The target was a DUF2533 family protein from Bacillaceae, and the sequence used may represent one domain of it. Its binding site comprised helical surfaces and adjoining loops, mixing hydrophobic and charged side chains.

Target sequence: MSVHLQIADQIKKHRQAQKQFQQMDQKREAAIEKAVSEAKQGKPFTTTAINRITEEMNQLAKLYQLPTRKLVTVEMVKTYALRMQK

Starting antibody Fv: VH: QVQLVESGGGVVRPGRSLRLSCAASGFTFSSSDMNWVRQAPGKGLEWVAYIKKGGSEKYYRDSVKGRFTISRDDSKNTLYLQMNSLRTEDTAVYYCARLVLPMFIESPSPGEGDVWGLGTTVTVSS VL: DIVMTQSPLSLSVTPGEPASISCRSSQSLTRKSGFTLLDWYLQKPGHSPQLLIYLVSNRFSGVPDRFSGSGSGTEYTLKISRVEAEDVGVYYCMQSLRIRYTFGQGTKLEIK

A model of the two together, with the target as the first chain:
């Protein structure tokens, strides 16, 4: 494989990784919103699904030098949900 | 480039109505909570209204509640403020703002943080 | 509503000298998560506000390192280590603990 083809292939993979990262981030946001909604209602919730996505995103970020995401704690969700109260 | 542009300001008499618009570009508007913030001449910043992404939750400062309505049209990337029963104390520059609380990200880039519009001037006088 | 009180309301500084602005909240802005929901904004003359510092002490992208924030509970401080001409404007603290955001009165920074 020529150097020209190797560079083109790496650019394609990086672009695909960026798109995958964006899609995972949208899913992570949806999972956060679900947990926040449950916290606002006083319902039980966990951050397990959020953090499984977070860990996958961070593995991809490490490989392709993309921005990392914080692991989300139960107290972070509660803090965010509290903002909707008077 | 991330941008918010307000329009619809003007000079009106007390008791009249105005509708402000805010055109958004360069970000996913439908995924963003949005705000109106105003500033009376020579005065400080004053938050006016908030609308959640999806439009399901709205909050207002007490002095405008019942007179102002915040709304959004995600298909047009546009935020609105309908201002009814205007009073002289509503005279201000009105800013459209995306105000982000970055608890869930490490270090927000400029595209992930706060965005403010240029402002539109509302003058309520007799 | 959470009341935010700034001091001083006006500050005149010689270029190259430090500046310090205080902000006090009517209730603690710190939560169990460890987050303290206090931000600082600058409004330069003729411009809309811009974010400087978020969550007490984090500089937003592009903000020079001469700006620093500190504080906890109900008392917060913004410091500029060496004031430059471009730093003129009005500085606001804001609480983001509640969606019903509230700002301090603003502190006008001028160059002597």
């Amino acid at each position: 494989m020529s150097v020209h083809l190797q560079i083109a292939d790496q650019i394609k993979k990086h672009r695909q990784a960026q798109k995958q990262f964006q899609q995972m981030d949208q899913k992570r946001e949806a999972a956060i919103e679900k947990a926040v909604s449950e916290a606002k209602q006083g319902k039980p919730f966990t951050t397990t699904a959020i953090n499984r996505i977070t860990e996958e995103m961070n593995q991809l970020a490490k490989l392709y030098q993309l921005p990392t995401r914080k692991l989300v704690t139960v107290e972070m969700v509660k803090t965010y949900a509290l903002r909707m109260q008077k | 480039q991330v941008q918010l542009v307000e329009s619809g300001g003007g000079v009106v008499r007390p008791g009249r109505s105005l509708r402000l618009s805010c055109a958004a570009s360069g970000f996913t508007f439908s995924s963003s909570d949005m705000n109106w913030v105003r500033q009376a001449p020579g005065k400080g910043l004053e938050w006016v209204a908030y609308i959640k992404k999806g439009g399901s939750e709205k909050y207002y400062r007490d002095s405008v509640k019942g007179r102002f309505t915040i709304s959004r049209d995600d298909s047009k990337n546009t935020l609105y403020l309908q201002m009814n029963s205007l009073r002289t104390e509503d005279t201000a520059v009105y800013y459209c703002a995306r105000l982000v609380l970055p608890m869930f990200i490490e270090s927000p880039s400029p595209g992930e943080g706060d965005v403010w519009g240029l402002g539109t001037t509302v003058t309520v006088s007799s | 509503d959470i009341v935010m009180t700034q001091s001083p309301l006006s500050l005149s500084v010689t270029p190259g000298e430090p500046a310090s602005i205080s902000c006090r909240s009517s209730q603690s802005l710190t939560r169990k998560s460890g987050f303290t929901l206090l931000d600082w904004y600058l409004q330069k003359p003729g411009h809309s506000p811009q974010l400087l510092i978020y969550l007490v002490s984090n500089r937003f992208s592009g903000v020079p390192d001469r700006f620093s924030g500190s504080g906890s509970g109900t008392e917060y401080t913004l410091k500029i280590s060496r004031v430059e001409a471009e730093d003129v404007g009005v500085y606001y603290c804001m609480q983001s603990l509640r969606i019903r955001y509230t700002f301090g009165q603003g502190t006008k920074l001028e160059i002597k």

All structures and binding effects were predicted computationally rather than measured. Numbering is sequential along each chain, not an antibody scheme. Binder residues carry VH or VL, and unprefixed residues belong to the target.

Initially, CDR-H3 placed VH M103 and VH F104 against a hydrophobic patch around M76 and Y80, then ran along the T68–K70 loop. CDR-H2 formed salt bridges with E33 and K40, CDR-L1 lay against the helix around T79, and CDR-L3 hydrogen-bonded to R83. Each design was built from and compared with the best so far, called the parent.

## Design 1: VH 103 and 104

VH M103E with VH F104Y made predicted binding far weaker. In the parent, the methionine contacted M76, T79 and Y80, while the phenylalanine sat among I32, V72, M76 and Y80. The mutant could not be placed reliably, so its contacts were unknown. Burying a glutamate in this patch was plausibly costly, but the mutations were not separated.

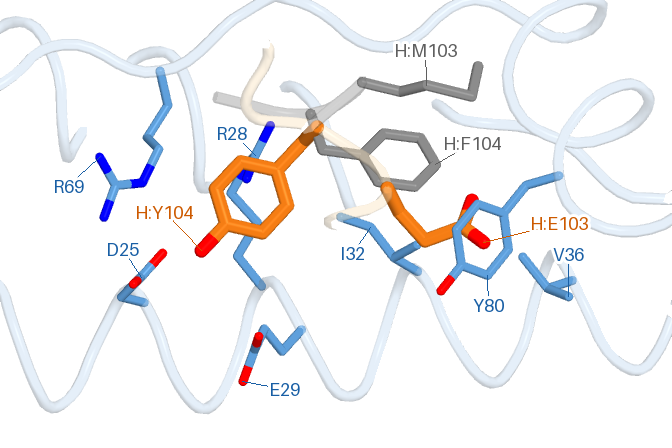
VH M103E and VH F104Y overlaid on the parent's pose near R28, I32 and Y80, with old side chains gray, new ones orange and target residues blue. In every panel, a dashed line is a polar contact in that particular model; the text follows the consensus of the predictions, so the two can differ.

## Design 2: VH 59 and 105, VL 37

The modelled interaction became far weaker with VH Y59F, VH I105E and VL L37E. Previously, VH Y59 had hydrogen-bonded to the M84 backbone, VH I105 had rested on R69, and VL L37 had grazed T79. No dependable pose emerged. Loss of the tyrosine hydroxyl or either new charge could have contributed.

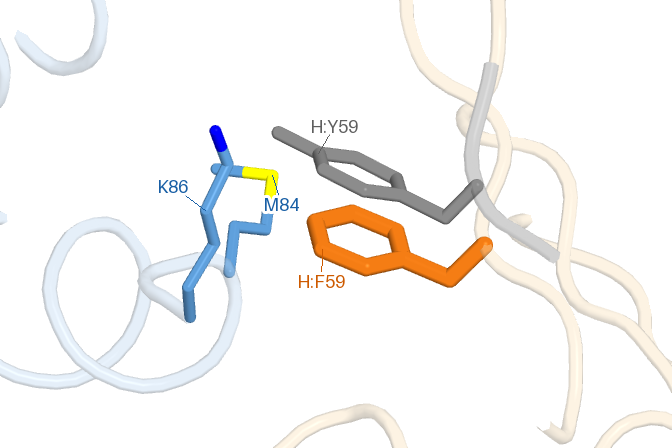
VH Y59F beside M84 and K86.

## Design 3: VH 102

VH P102F left predicted binding essentially unchanged. This CDR-H3 proline had only brushed K70, and the phenylalanine found no consistent partner, although VL F35 gained contact with K70. The mutation was not retained here.

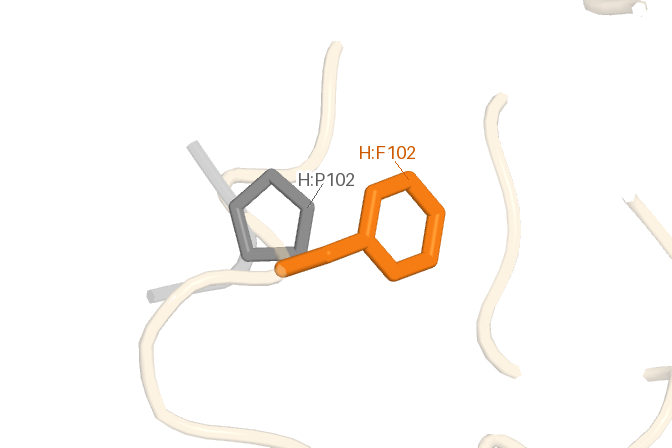
VH P102F, with no target residue near enough to show.

## Design 4: VH 103, VL 98 and 99

Combining VH M103L, VL R98Y and VL I99Y weakened predicted binding. The leucine kept T79 and Y80 but missed M76, perhaps because it is shorter and less flexible than methionine. In CDR-L3, VL Y98 lacked the arginine's hydrogen bond to the Q85 backbone, and VL Y99 retained packing but lost the backbone bond to R83. Any of these losses might have mattered.

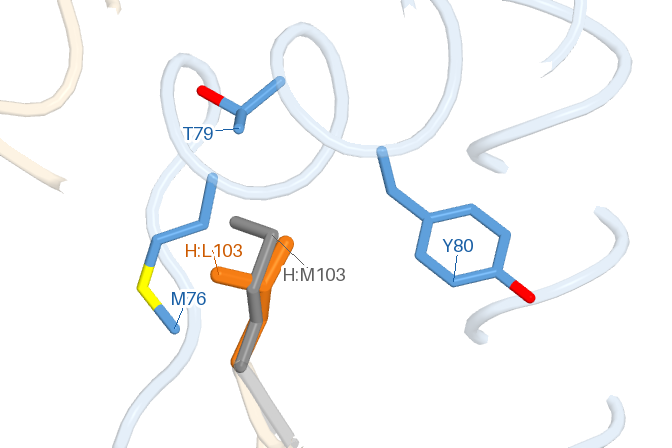
VH M103L with M76, T79 and Y80.

## Design 5: VH 59, VL 33

With VH Y59W and VL S33L, the modelled interaction was far weaker. Tryptophan lay against M84 and K86 without the tyrosine's bond to the M84 backbone. Leucine kept E75 but gave up the serine's M76 contact and T79 hydrogen bond. Larger hydrophobic groups apparently failed to compensate for the lost hydroxyls.

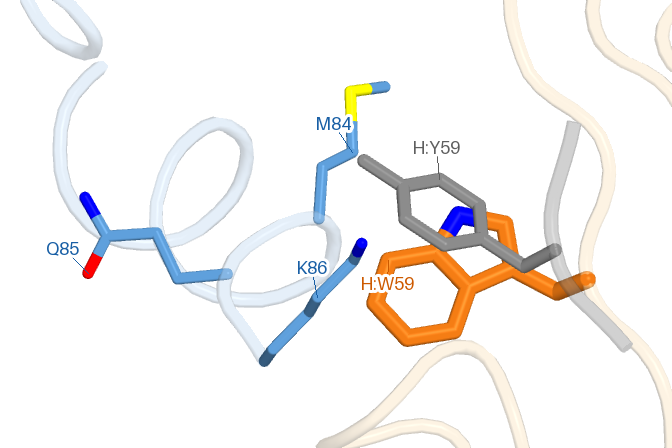
VH Y59W near M84, Q85 and K86.

## Design 6: VH 105, VL 35 and 99

VH I105Y, VL F35L and VL I99V together gave about the same predicted binding, and the parent was kept. Tyrosine preserved the R69 contact, VL L35 met T79 instead of M76, and valine held R83 but not M84. New hydrogen bonds, including one between the VH F104 and K70 backbones, may have been offset by contacts lost at VL K32 and VL S33.

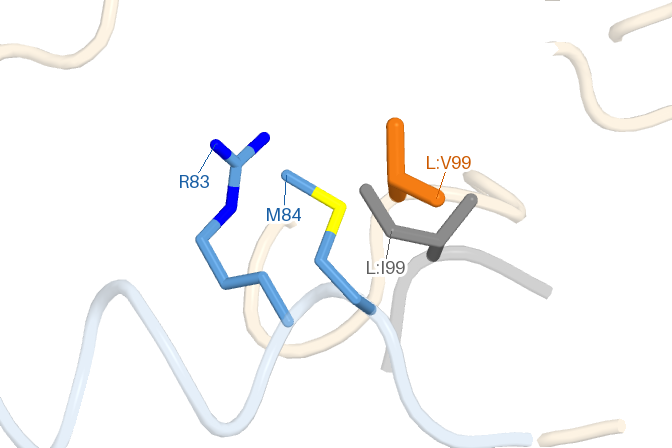
VL I99V alongside R83 and M84.

## Design 7: VH 105, VL 56 and 98

VH I105K, VL V56A and VL R98Q produced far weaker predicted binding. Lysine touched R69 as isoleucine had, but brought like charges together, a likely source of repulsion. Glutamine lost the arginine's L82 packing and Q85 backbone bond. Neither residue at VL 56, in CDR-L2, contacted the target consistently.

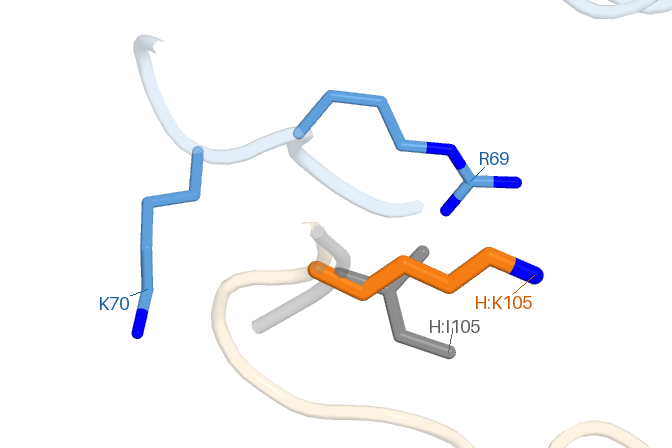
VH I105K next to R69 and K70.

## Design 8: VH 105, VL 56 and 99

When VH I105Y, VL V56A and VL I99V were combined, the modelled interaction got stronger, and this design became the parent. Tyrosine lay against R69, where an aromatic ring can favorably meet a positive charge. Valine preserved the R83 backbone bond and packing on R83 and M84, while alanine made no lasting contact. VH F104 gained the K70 backbone bond, VH Y50 reached M84, and VL L97 reached L82. Relative to design 6, keeping VL F35, adding VL V56A, or both could have made the difference.

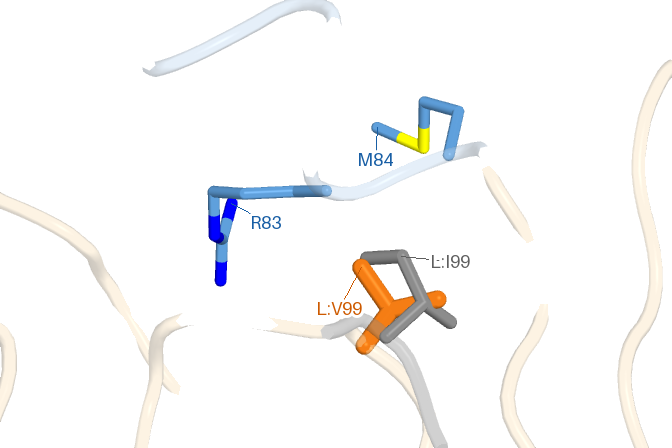
VL I99V with R83 and M84.

## Design 9: VH 102

On the new parent, VH P102F strengthened predicted binding and was carried forward. Neither proline nor phenylalanine engaged the target steadily, so direct contacts did not explain the gain. VH E106 acquired a backbone hydrogen bond with T68, while VH E112 approached the like-charged D25. The contrast with design 3 suggested an effect on loop shape that depended on the other mutations.

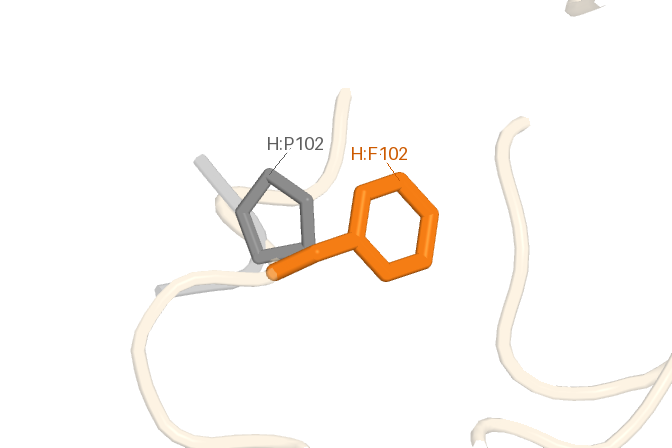
VH P102F, with no target residue within drawing distance.

## Design 10: VL 35 and 37

VL F35Q with VL L37F made predicted binding stronger, and both were retained. Glutamine only skimmed K70 and M76, against which the old ring had packed, while VL F37 maintained the leucine's T79 contact. VL S33 lost its packing and hydrogen bond. However, VH S107 gained a hydrogen bond to T68, and VH S109 and VH E112 reached P67, suggesting that closer CDR-H3 engagement outweighed the CDR-L1 losses.

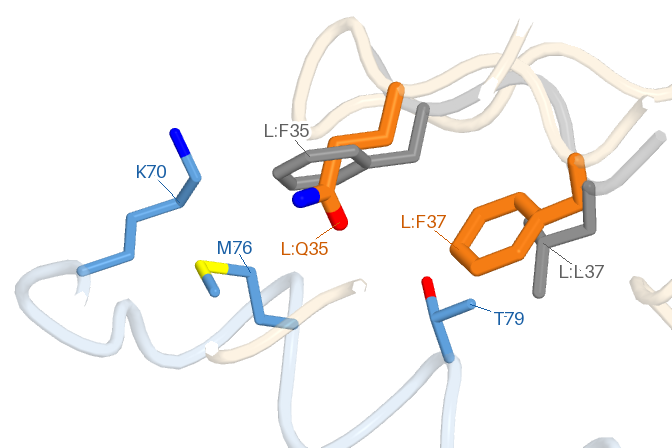
VL F35Q and VL L37F near K70, M76 and T79.

## Design 11: VH 105, VL 33 and 97

After VH Y105F, VL S33M and VL L97N, the modelled interaction was weaker. Phenylalanine still met R69, methionine packed against E75, and VL 97 remained peripheral, so local contacts explained little. Elsewhere, the salt bridge from VH E106 to K70 and a backbone bond from VH S107 to T68 disappeared, possibly accounting for the decline.

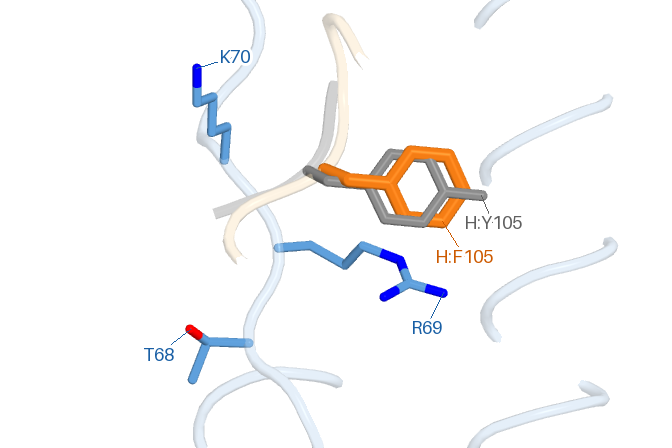
VH Y105F beside T68, R69 and K70.

## Design 12: VH 53 and 103, VL 31

VH K53Y, VH M103Q and VL R31M jointly weakened predicted binding. Tyrosine exchanged the E29 salt bridge for packing on E33, and VL M31 touched T79 without the arginine's hydrogen bond. Glutamine bonded to the M76 backbone but lost T79 and Y80, consistent with a polar side chain fitting this patch poorly.

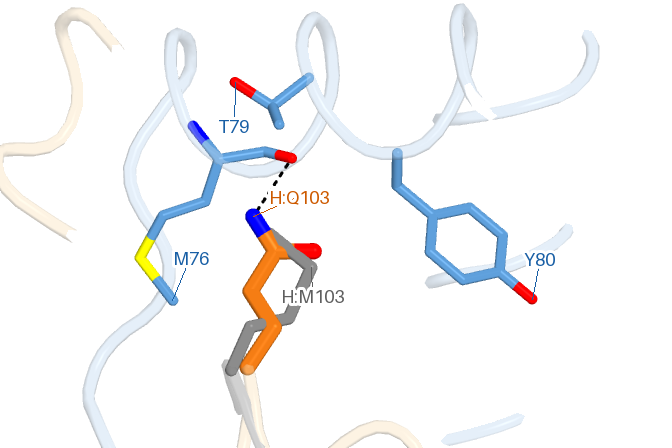
VH M103Q among M76, T79 and Y80.

## Design 13: VH 104

VH F104Y alone made the modelled interaction weaker. The residue kept its contacts with I32, V72, M76 and Y80 and its backbone hydrogen bonds. Further along CDR-H3, VH S107 lost a bond to T68 and VH S109 left P67. Accommodating the hydroxyl in a hydrophobic pocket may have shifted the loop.

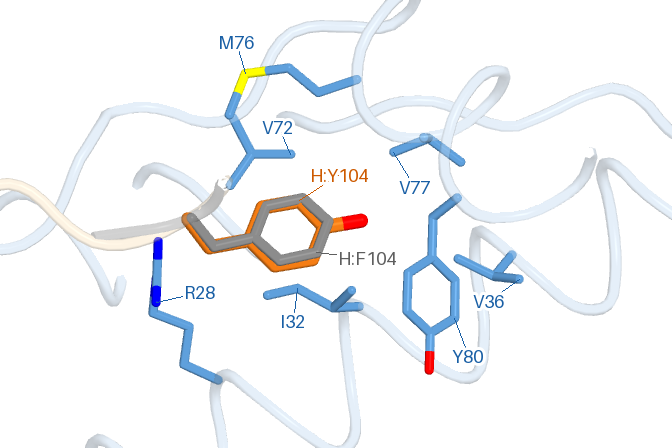
VH F104Y with R28, I32, V72, M76 and Y80.

## Design 14: VL 97

With VL L97T, predicted binding was comparable, and the parent stood. Leucine had lightly touched T79 and R83, and threonine grazed only R83. Contacts regained by VL S33 may have balanced those lost by VL R31 and VL K32.

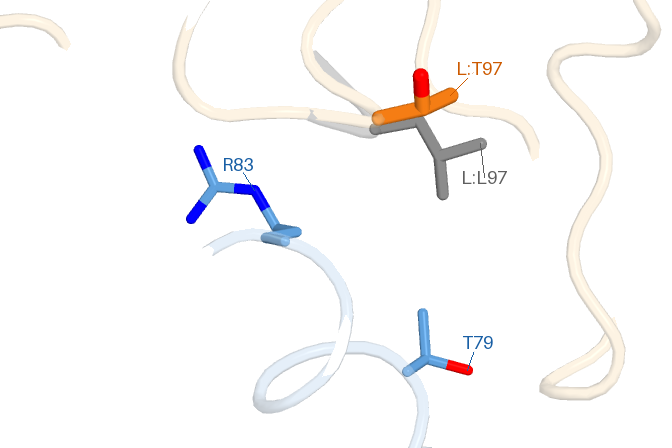
VL L97T near T79 and R83.

## Design 15: VH 105 and 107

VH Y105R with VH S107D gave weaker predicted binding. Arginine retained the R69 contact but, like lysine earlier, set a positive charge beside it. Aspartate lost the serine's backbone-mediated bonds to T68 and merely brushed P67. VH E106 also lost its T68 contacts and K70 salt bridge, suggesting that the two loops had partly separated.

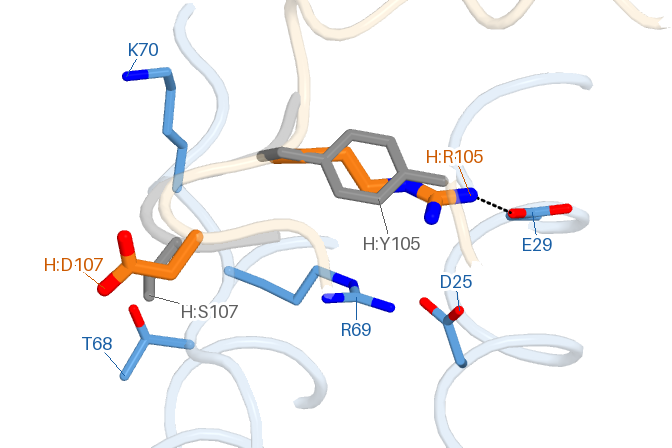
VH Y105R and VH S107D with D25, E29, T68, R69 and K70.

## Resulting design and target preferences

Design 10 was best overall, with far stronger predicted binding than the start and a confidently modelled interface. It carried VH P102F, VH I105Y, VL F35Q, VL L37F, VL V56A and VL I99V.

Final sequence: VH: QVQLVESGGGVVRPGRSLRLSCAASGFTFSSSDMNWVRQAPGKGLEWVAYIKKGGSEKYYRDSVKGRFTISRDDSKNTLYLQMNSLRTEDTAVYYCARLVLFMFYESPSPGEGDVWGLGTTVTVSS VL: DIVMTQSPLSLSVTPGEPASISCRSSQSLTRKSGQTFLDWYLQKPGHSPQLLIYLASNRFSGVPDRFSGSGSGTEYTLKISRVEAEDVGVYYCMQSLRVRYTFGQGTKLEIK

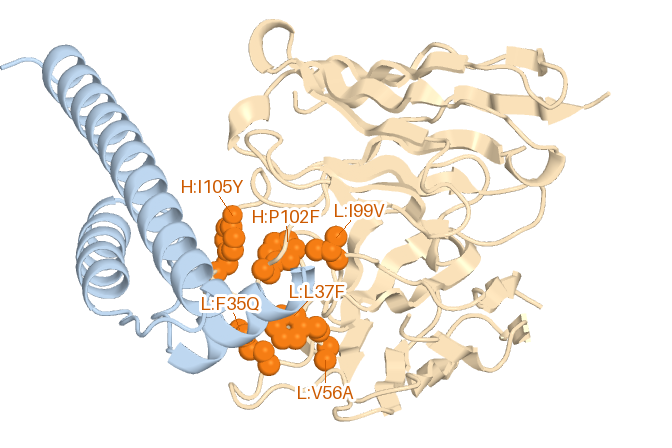
The final complex, with the target pale blue, the binder pale orange and mutated side chains as orange spheres.

The predictions favored a hydrophobic CDR-H3 anchor, with methionine at VH 103 and phenylalanine at VH 104 against M76 and Y80. Beside it, they favored tyrosine at VH 105 against R69, glutamate at VH 106 paired with K70, and backbone hydrogen bonds along the T68–K70 loop, apparently helped by phenylalanine at VH 102. The preferred rim kept the CDR-H2 salt bridges, the VH Y59 hydroxyl at M84, arginine at VL 98 and a compact aliphatic residue at VL 99 against R83.

The predictions disfavored an added hydroxyl at VH 104. On less certain evidence from combined mutations, they also argued against positive charge at VH 105, polar or charged residues at VH 103, and removing hydrogen-bonding side chains at VH 59 or VL 98.